# Substitutions in a minibinder against PurS

The target was phosphoribosylformylglycinamidine synthase subunit PurS from Alphaproteobacteria.

Target sequence: MTIDVIIDIFPKKEVLNPETEAVKKTLSNLGYKNIDELVLSKQIKLSFKNLNEEDCIYQSKLMCDQILVNTNIQDYEISLLKKD

Starting binder sequence: GPFNVLYYFYQQAKEYFEIYDPDNPQYREHADEALENLASKENFPRFSPAQQRAFRRFLRALRRAVGGSSEEARRALERFRRDLERIREEEQ

Structure prediction before any mutation:
Amino acid sequence: MTIDVIIDIFPKKEVLNPETEAVKKTLSNLGYKNIDELVLSKQIKLSFKNLNEEDCIYQSKLMCDQILVNTNIQDYEISLLKKD
Amino acid sequence: GPFNVLYYFYQQAKEYFEIYDPDNPQYREHADEALENLASKENFPRFSPAQQRAFRRFLRALRRAVGGSSEEARRALERFRRDLERIREEEQ
């Protein structure tokens, strides 16, 4: 039995993110105006074997805090994709 | 393995510092925070001695770039990329 988890990683709202600003500038220079907000995010999909949903979320949180996310400048959200 | 974790840390740094402009005051506020997080991973337990030396050298170079120039940040990233490629070949 496997459980799939989605991790969405994105900049904190209060943090100026250079990549986001570069994309905003590029779109503005190309004439795309009236953009209120632009967010660039990364999505990581994990498949766990032989773990229940609670442990899958817990392990995913540990991975984010220890490795996957720069928690000083980014936030993340963990969600379950589906049950098998 | 631990090499792939180190390469992931390189990619995390690249996402922020490759186009970082240390002369832009809007970026300085958070550059120290981003670097502090990377530095907290310096002693990730499973890095080989060569991997750890390369990462420490990289962190020192980034710290100078935060107070220096965008070109310093790009040079630090490129040197670290080359170090990682050399380590991968030597440890394979």

All structures were modeled, and every effect on binding should be read as a prediction, not a measurement.

## The binder helices along target residues 67 to 73

The first variant carried Y8L, in binder helix 1, and predicted affinity was essentially unchanged. Y8 had rested against target I67 and L68 and hydrogen-bonded to the L68 backbone, whereas leucine only grazed them. Elsewhere, binder Y27 gained contact with target E21, and binder K41 lost its bond to the target I67 backbone. The tyrosine appeared dispensable, but the starting design remained the template.

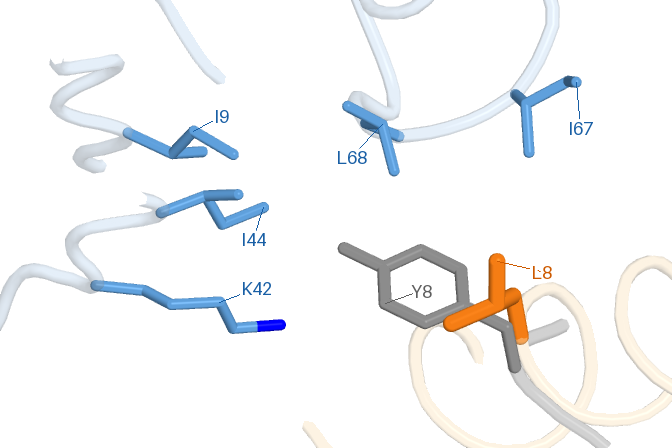
Y8L is shown near target K42, I44, I67 and L68, with the old side chain in gray, the new one in orange and target residues in blue. Here and below, any dashes link polar atoms that lie close in one sampled model; the discussion ignores those that don't recur across predictions.

E33K, in helix 2, was superior by the score and became the template. Both residues bonded to target N72 through their own backbone, so that contact did not explain the gain. Binder Y16 acquired a hydrogen bond to the target L16 backbone, while binder K41 lost its bond to target I67. Removing a negative charge may have suited a site bordered by acidic residues such as target E14.

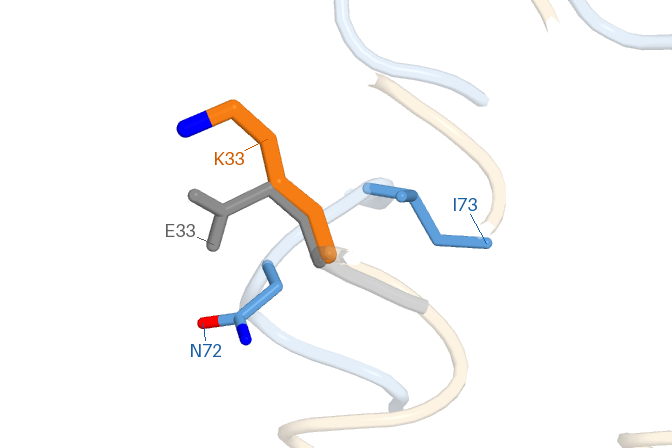
E33K is shown beside target N72 and I73.

With K33R and K41I together, predicted affinity fell sharply, and the variant was dropped. The binder could no longer be placed reliably. In the template, K33 had bonded to target N72 through its backbone, and K41 had lain loosely against target Q66, I67 and V69. Arginine kept the charge at 33 and isoleucine removed it at 41, but their effects could not be separated.

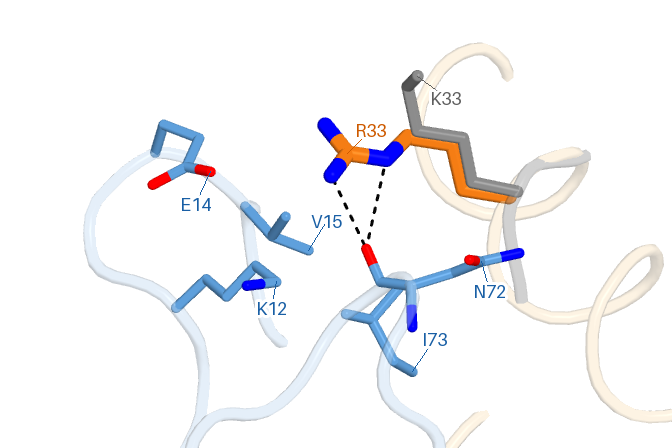
K33R is shown with target E14, V15, N72 and I73.

L38S with K41T was expected to reduce affinity greatly and was also set aside. Binder L38 had only brushed target N70, and K41 had been similarly loose near target Q66 to V69, yet the variant had no dependable bound structure. Both substitutions shortened helix 2 side chains, perhaps removing support that the light contacts understated.

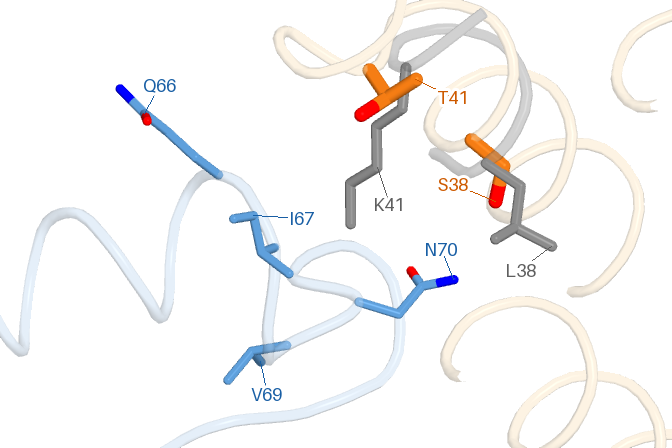
L38S and K41T are overlaid on the template's pose near target Q66, I67, V69 and N70.

The pair E15S and A34H was far inferior by the score and was not kept. Its binding mode was uncertain. Binder E15 had formed a salt bridge with target K42, which serine could not replace. Binder A34 had sat against target I73 with its backbone bonded to N70, a close approach that histidine may have crowded.

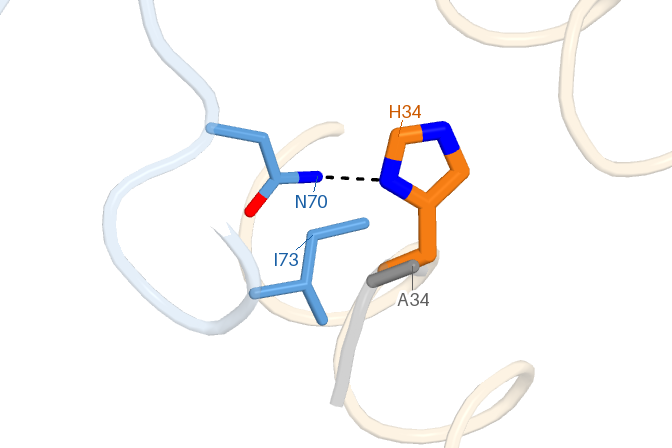
A34H is shown next to target N70 and I73.

Predicted affinity dropped steeply for E15V, H30K and K33R, leaving the template unchanged. No trustworthy pose emerged. Valine lacked the charge to pair with target K42, and lysine replaced a histidine that had lain against target V15 and L16 and bonded to the L16 backbone. K33R had now appeared in two unfavorable variants, though never alone.

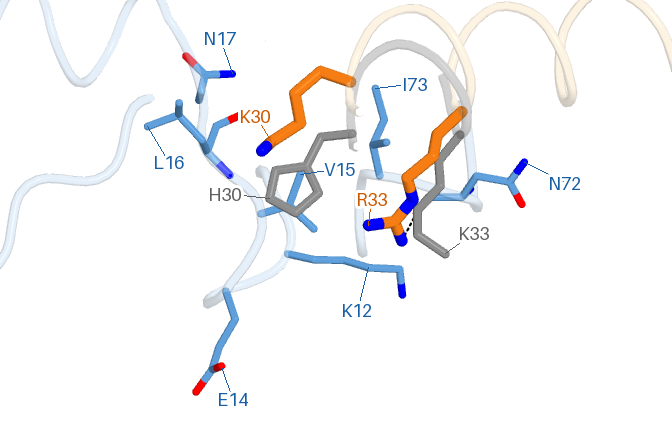
H30K and K33R are shown with target E14, V15, L16, N72 and I73.

A variant combining E15Q, K33E and N37I ranked far below the template by the score and was discarded. The model again could not settle on a complex. Glutamine neutralized the partner of target K42, and K33E undid the earlier gain. Isoleucine put a hydrocarbon where binder N37 had met the polar target residues N70 and N72. Any of these could have contributed.

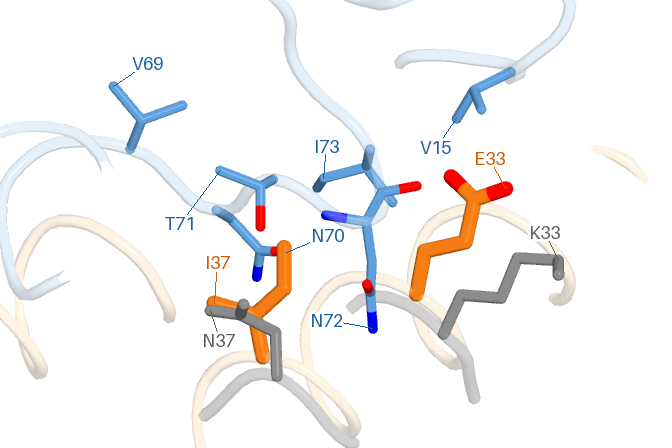
K33E and N37I are overlaid on the template's pose beside target V69 to I73.

## Around target I67, N70 and the L16 to A22 stretch

Y8H, N24D and K41E together were expected to reduce affinity, so the template stayed. Binder H8 lay against target I67 and L68 and bonded to both backbones, while loop residue 24 remained marginal to target L16. E41 lost the lysine's light hold on the target, and binder F44 came away from target I67. A negative charge at 41 may have been unwelcome near target D65, although it was not tested separately.

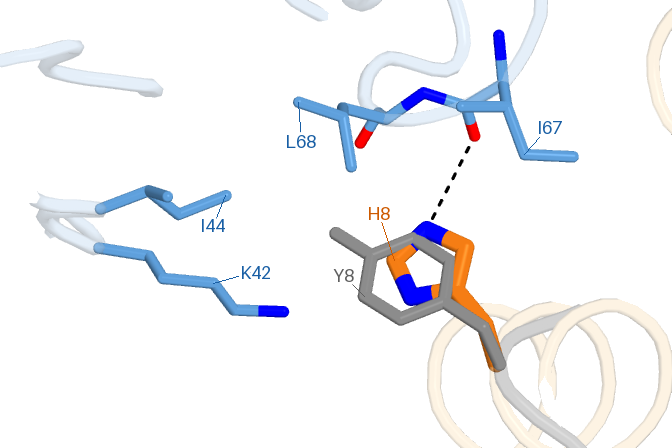
Y8H is shown with target K42, I44, I67 and L68.

L38H alone caused a large fall in predicted affinity and was rejected. Where leucine had skimmed target N70, histidine made faint contact with D65, N70, T71 and N72. The interface shifted: binder E36, A39 and N43 picked up target N72, I67 and Q66, respectively, while binder N37 left N72 and F44 left I67. The polar ring seemed to favor a different seating that served the binder less well.

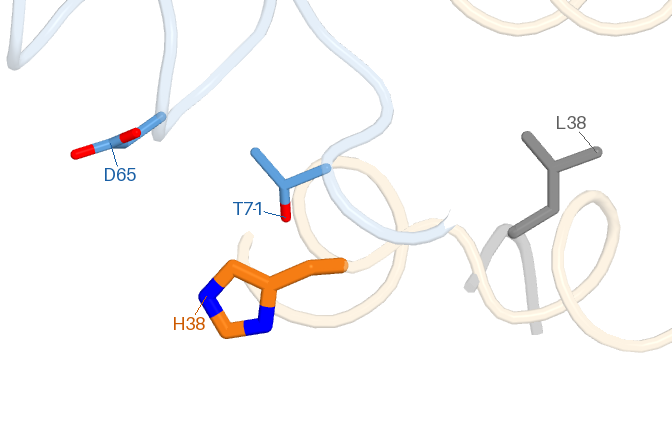
L38H is shown near target D65 and T71, with the template overlaid on the variant's pose.

Y16F, in helix 1, scored about level with the template and was not adopted. Phenylalanine kept the packing against target P18 and I73 but had no hydroxyl to bond to the target L16 backbone. The ring, covering these nonpolar residues, appeared to be the useful part.

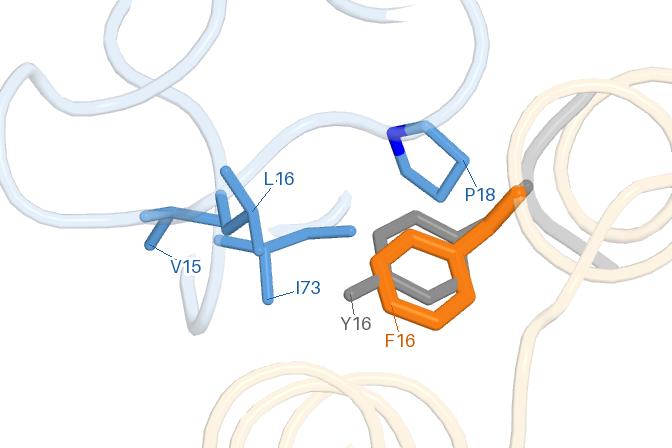
Y16F is shown among target V15, L16, P18 and I73.

Predicted affinity rose with H30D and L38W, and this variant became the template. Binder D30 kept the contact with target V15 and the bond to the L16 backbone, plausibly accepting it from the amide NH, but no longer packed on L16. Binder Y16 lost its own bond to that backbone. W38 lay firmly against target N70, which leucine had scarcely reached, although this variant alone could not apportion the credit.

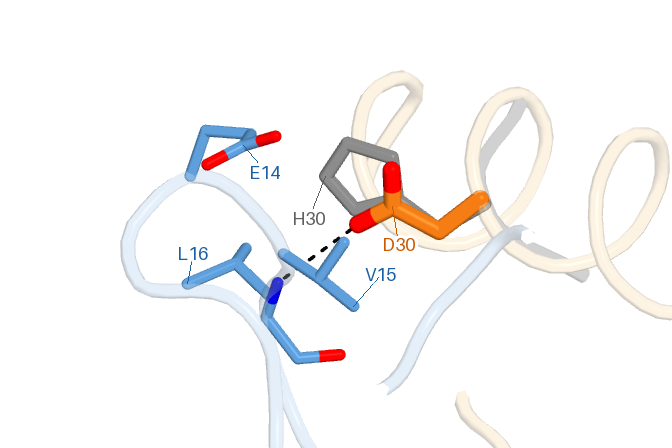
H30D is shown beside target E14, V15 and L16.

I19F, Y27H and Q51M were together expected to enhance affinity, and all three were carried forward. In the loop after helix 1, F19 extended the isoleucine's coverage of target P18 and E19 to A22. Binder H27 kept the tyrosine's packing on target L16 and P18 and added a hydrogen bond to E21. Position 51, in helix 3, had no lasting target contact before or after, and binder Y8 lost its bond to target L68. Wider coverage and the new polar contact were plausible contributors, but neither was isolated.

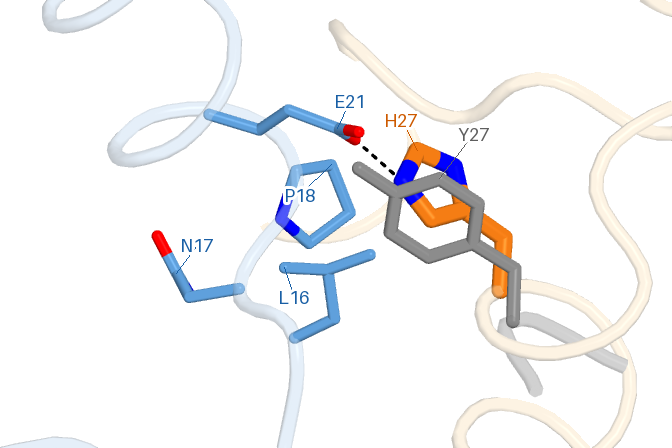
Y27H is shown with target L16, N17, P18 and E21.

## The target's N70 loop and the helix before it

A34K with F44V was markedly inferior by the score and was not retained. Binder K34 kept the backbone bond to target N70 and the contact with I73, and also pressed on N70. Binder V44 met target Q66 instead of I67. Binder F9 lost I67 too, and Q12 lost its bonds to the target I67 and L68 backbones. New bonds from binder Y8 and K41 to the target backbone apparently could not compensate for this loosening around I67.

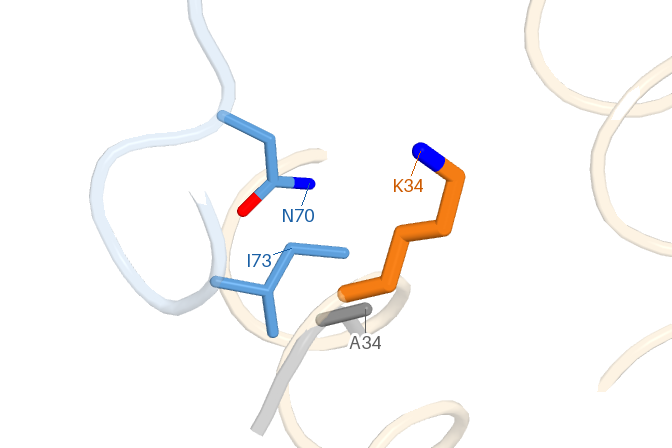
A34K is shown against target N70 and I73.

The reversion W38L was expected to weaken binding greatly, so tryptophan stayed. Leucine again barely reached target N70, and binder V5 lost contact with target I67, although binder Y8 gained bonds to target K42 and the L68 backbone. This single substitution showed that W38 mattered in the current template, probably because its broad ring filled space beside N70 that leucine left open.

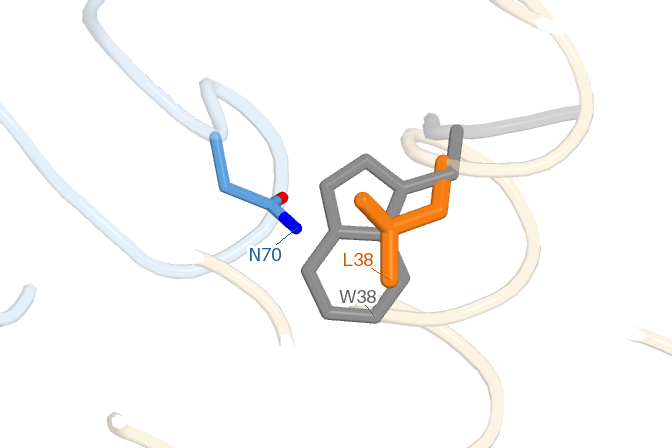
W38L is shown next to target N70.

For Y8L, F9N and E36W, predicted affinity fell a long way, and the template was kept. The variant had no well-defined position on the target. Binder Y8 had packed on target L68 and F9 on I67, while E36 had been peripheral to N72. Y8L had been neutral in the starting design, which cast suspicion on the polar replacement of F9, without clearing the bulky W36.

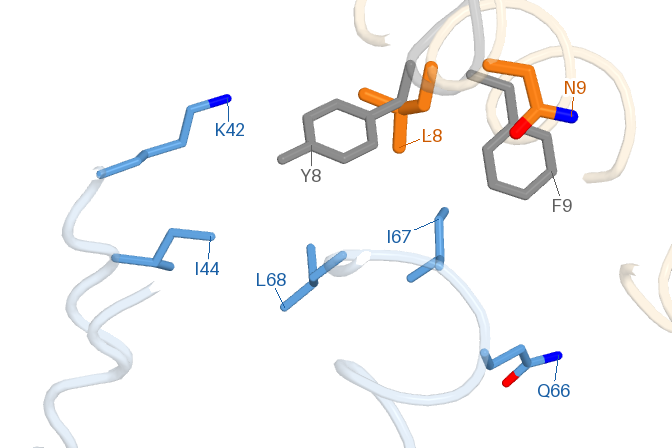
Y8L and F9N are shown near target K42, I44, Q66, I67 and L68.

Y8F made no appreciable difference to predicted affinity and was not taken up. The ring's contact moved from target L68 to I67. Like the earlier leucine, it suggested that a nonpolar side chain was sufficient here and that the hydroxyl added little.

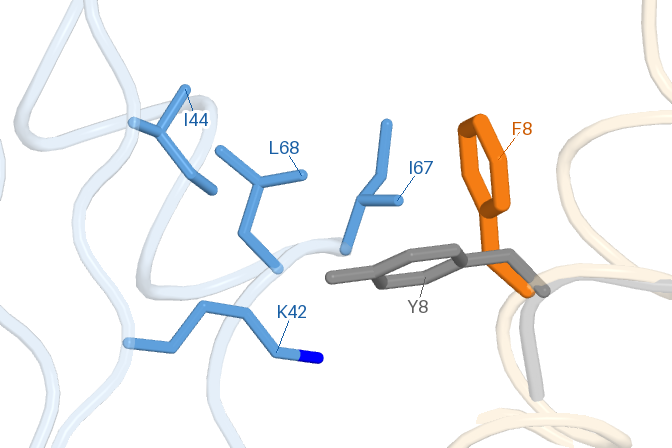
Y8F is shown with target K42, I44, I67 and L68.

Q12F with N37D was expected to cost much of the affinity and was abandoned. Binder Q12 had bonded to the target I67 and L68 backbones, which phenylalanine's side chain could not do, and the ring lay against target N70 and Q74 instead. Binder D37 stayed on target N70 and N72 but lost the bond to T71. Binder E15 also lost its salt bridge to target K42, while Y8 regained its bond to L68. The net loss of polar anchoring offered a likely explanation.

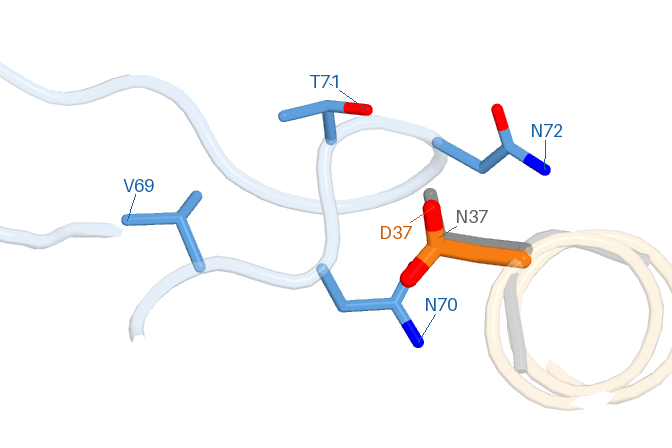
N37D is shown beside target V69, N70, T71 and N72.

By the score, the combination of Y8F, F19V and A34Q was far inferior, and it was not pursued. No convincing complex was modeled. Since Y8F alone had been neutral, the other two were likelier causes. Valine offered less surface to target P18, E19 and A22, and glutamine added bulk where alanine had fitted against target I73.

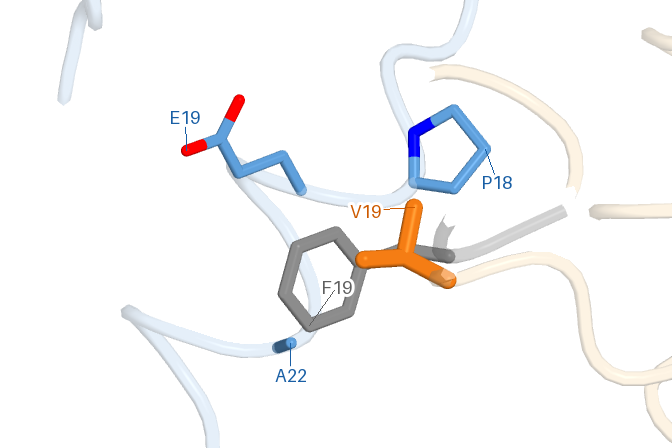
F19V is shown with target P18, E19 and A22.

K33E with N37D lowered predicted affinity and left the template in place. The contacts did not explain this: binder E33 kept the backbone bond to target N72, and D37 retained both the packing on target N70 and N72 and the bond to T71. Added negative charge was a possible cause, consistent with the earlier benefit of E33K. The milder loss also hinted that Q12F had contributed to the larger one seen with N37D.

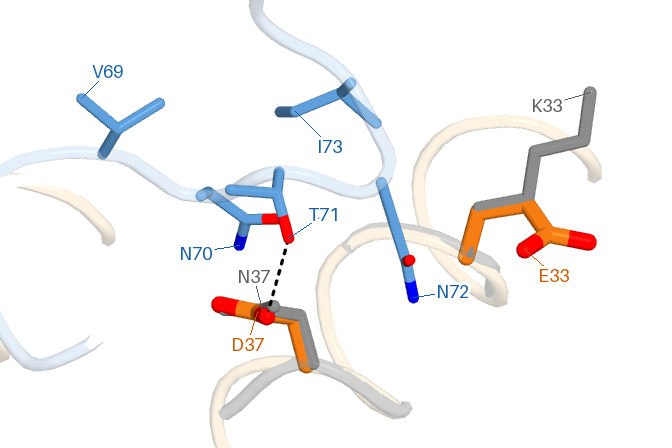
K33E and N37D are shown alongside target V69 to I73.

## The whole interface

The best design carried I19F, Y27H, H30D, E33K, L38W and Q51M. It was far superior to the start by the score, and its interface was predicted with confidence.

Final binder sequence: GPFNVLYYFYQQAKEYFEFYDPDNPQHREDADKALENWASKENFPRFSPAMQRAFRRFLRALRRAVGGSSEEARRALERFRRDLERIREEEQ

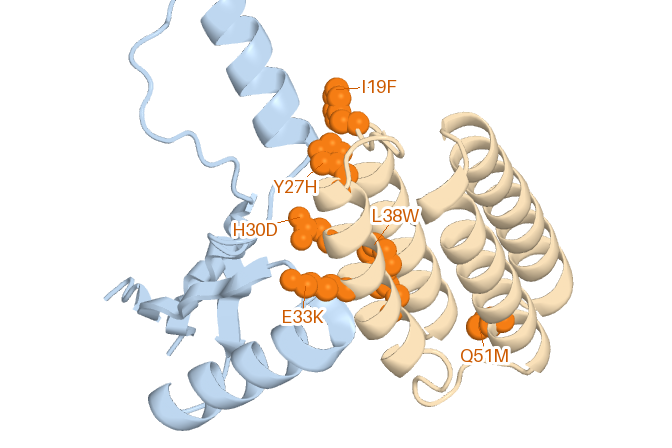
The final complex is shown with the target in pale blue, the binder in pale orange and side chains that differ from the start as orange spheres.

The predictions favored nonpolar cover for target I67 and L68, supplied by binder V5, F9, F44 and position 8, where tyrosine, phenylalanine and leucine performed alike. Binder Q12 added an amide that bonded to the backbone there, and E15 an acid paired with target K42. Around target L16 to A22, the favored set was an aromatic ring at binder 16, phenylalanine at 19, histidine at 27 to reach target E21, and aspartate at 30 against the L16 backbone. The last three were adopted only in combinations.

Along target N70 to I73, the clearest preferences were tryptophan at binder 38 and lysine over glutamate at 33. The modeled fit also used a small A34, a polar N37, and K41 reaching target Q66 and the V69 backbone. The predictions argued against smaller side chains at 38. Less certainly, since these changes came in groups, they disfavored bulk at 34, loss of the acid at 15, replacement of F9, Q12, K41 or F44, and arginine at 33.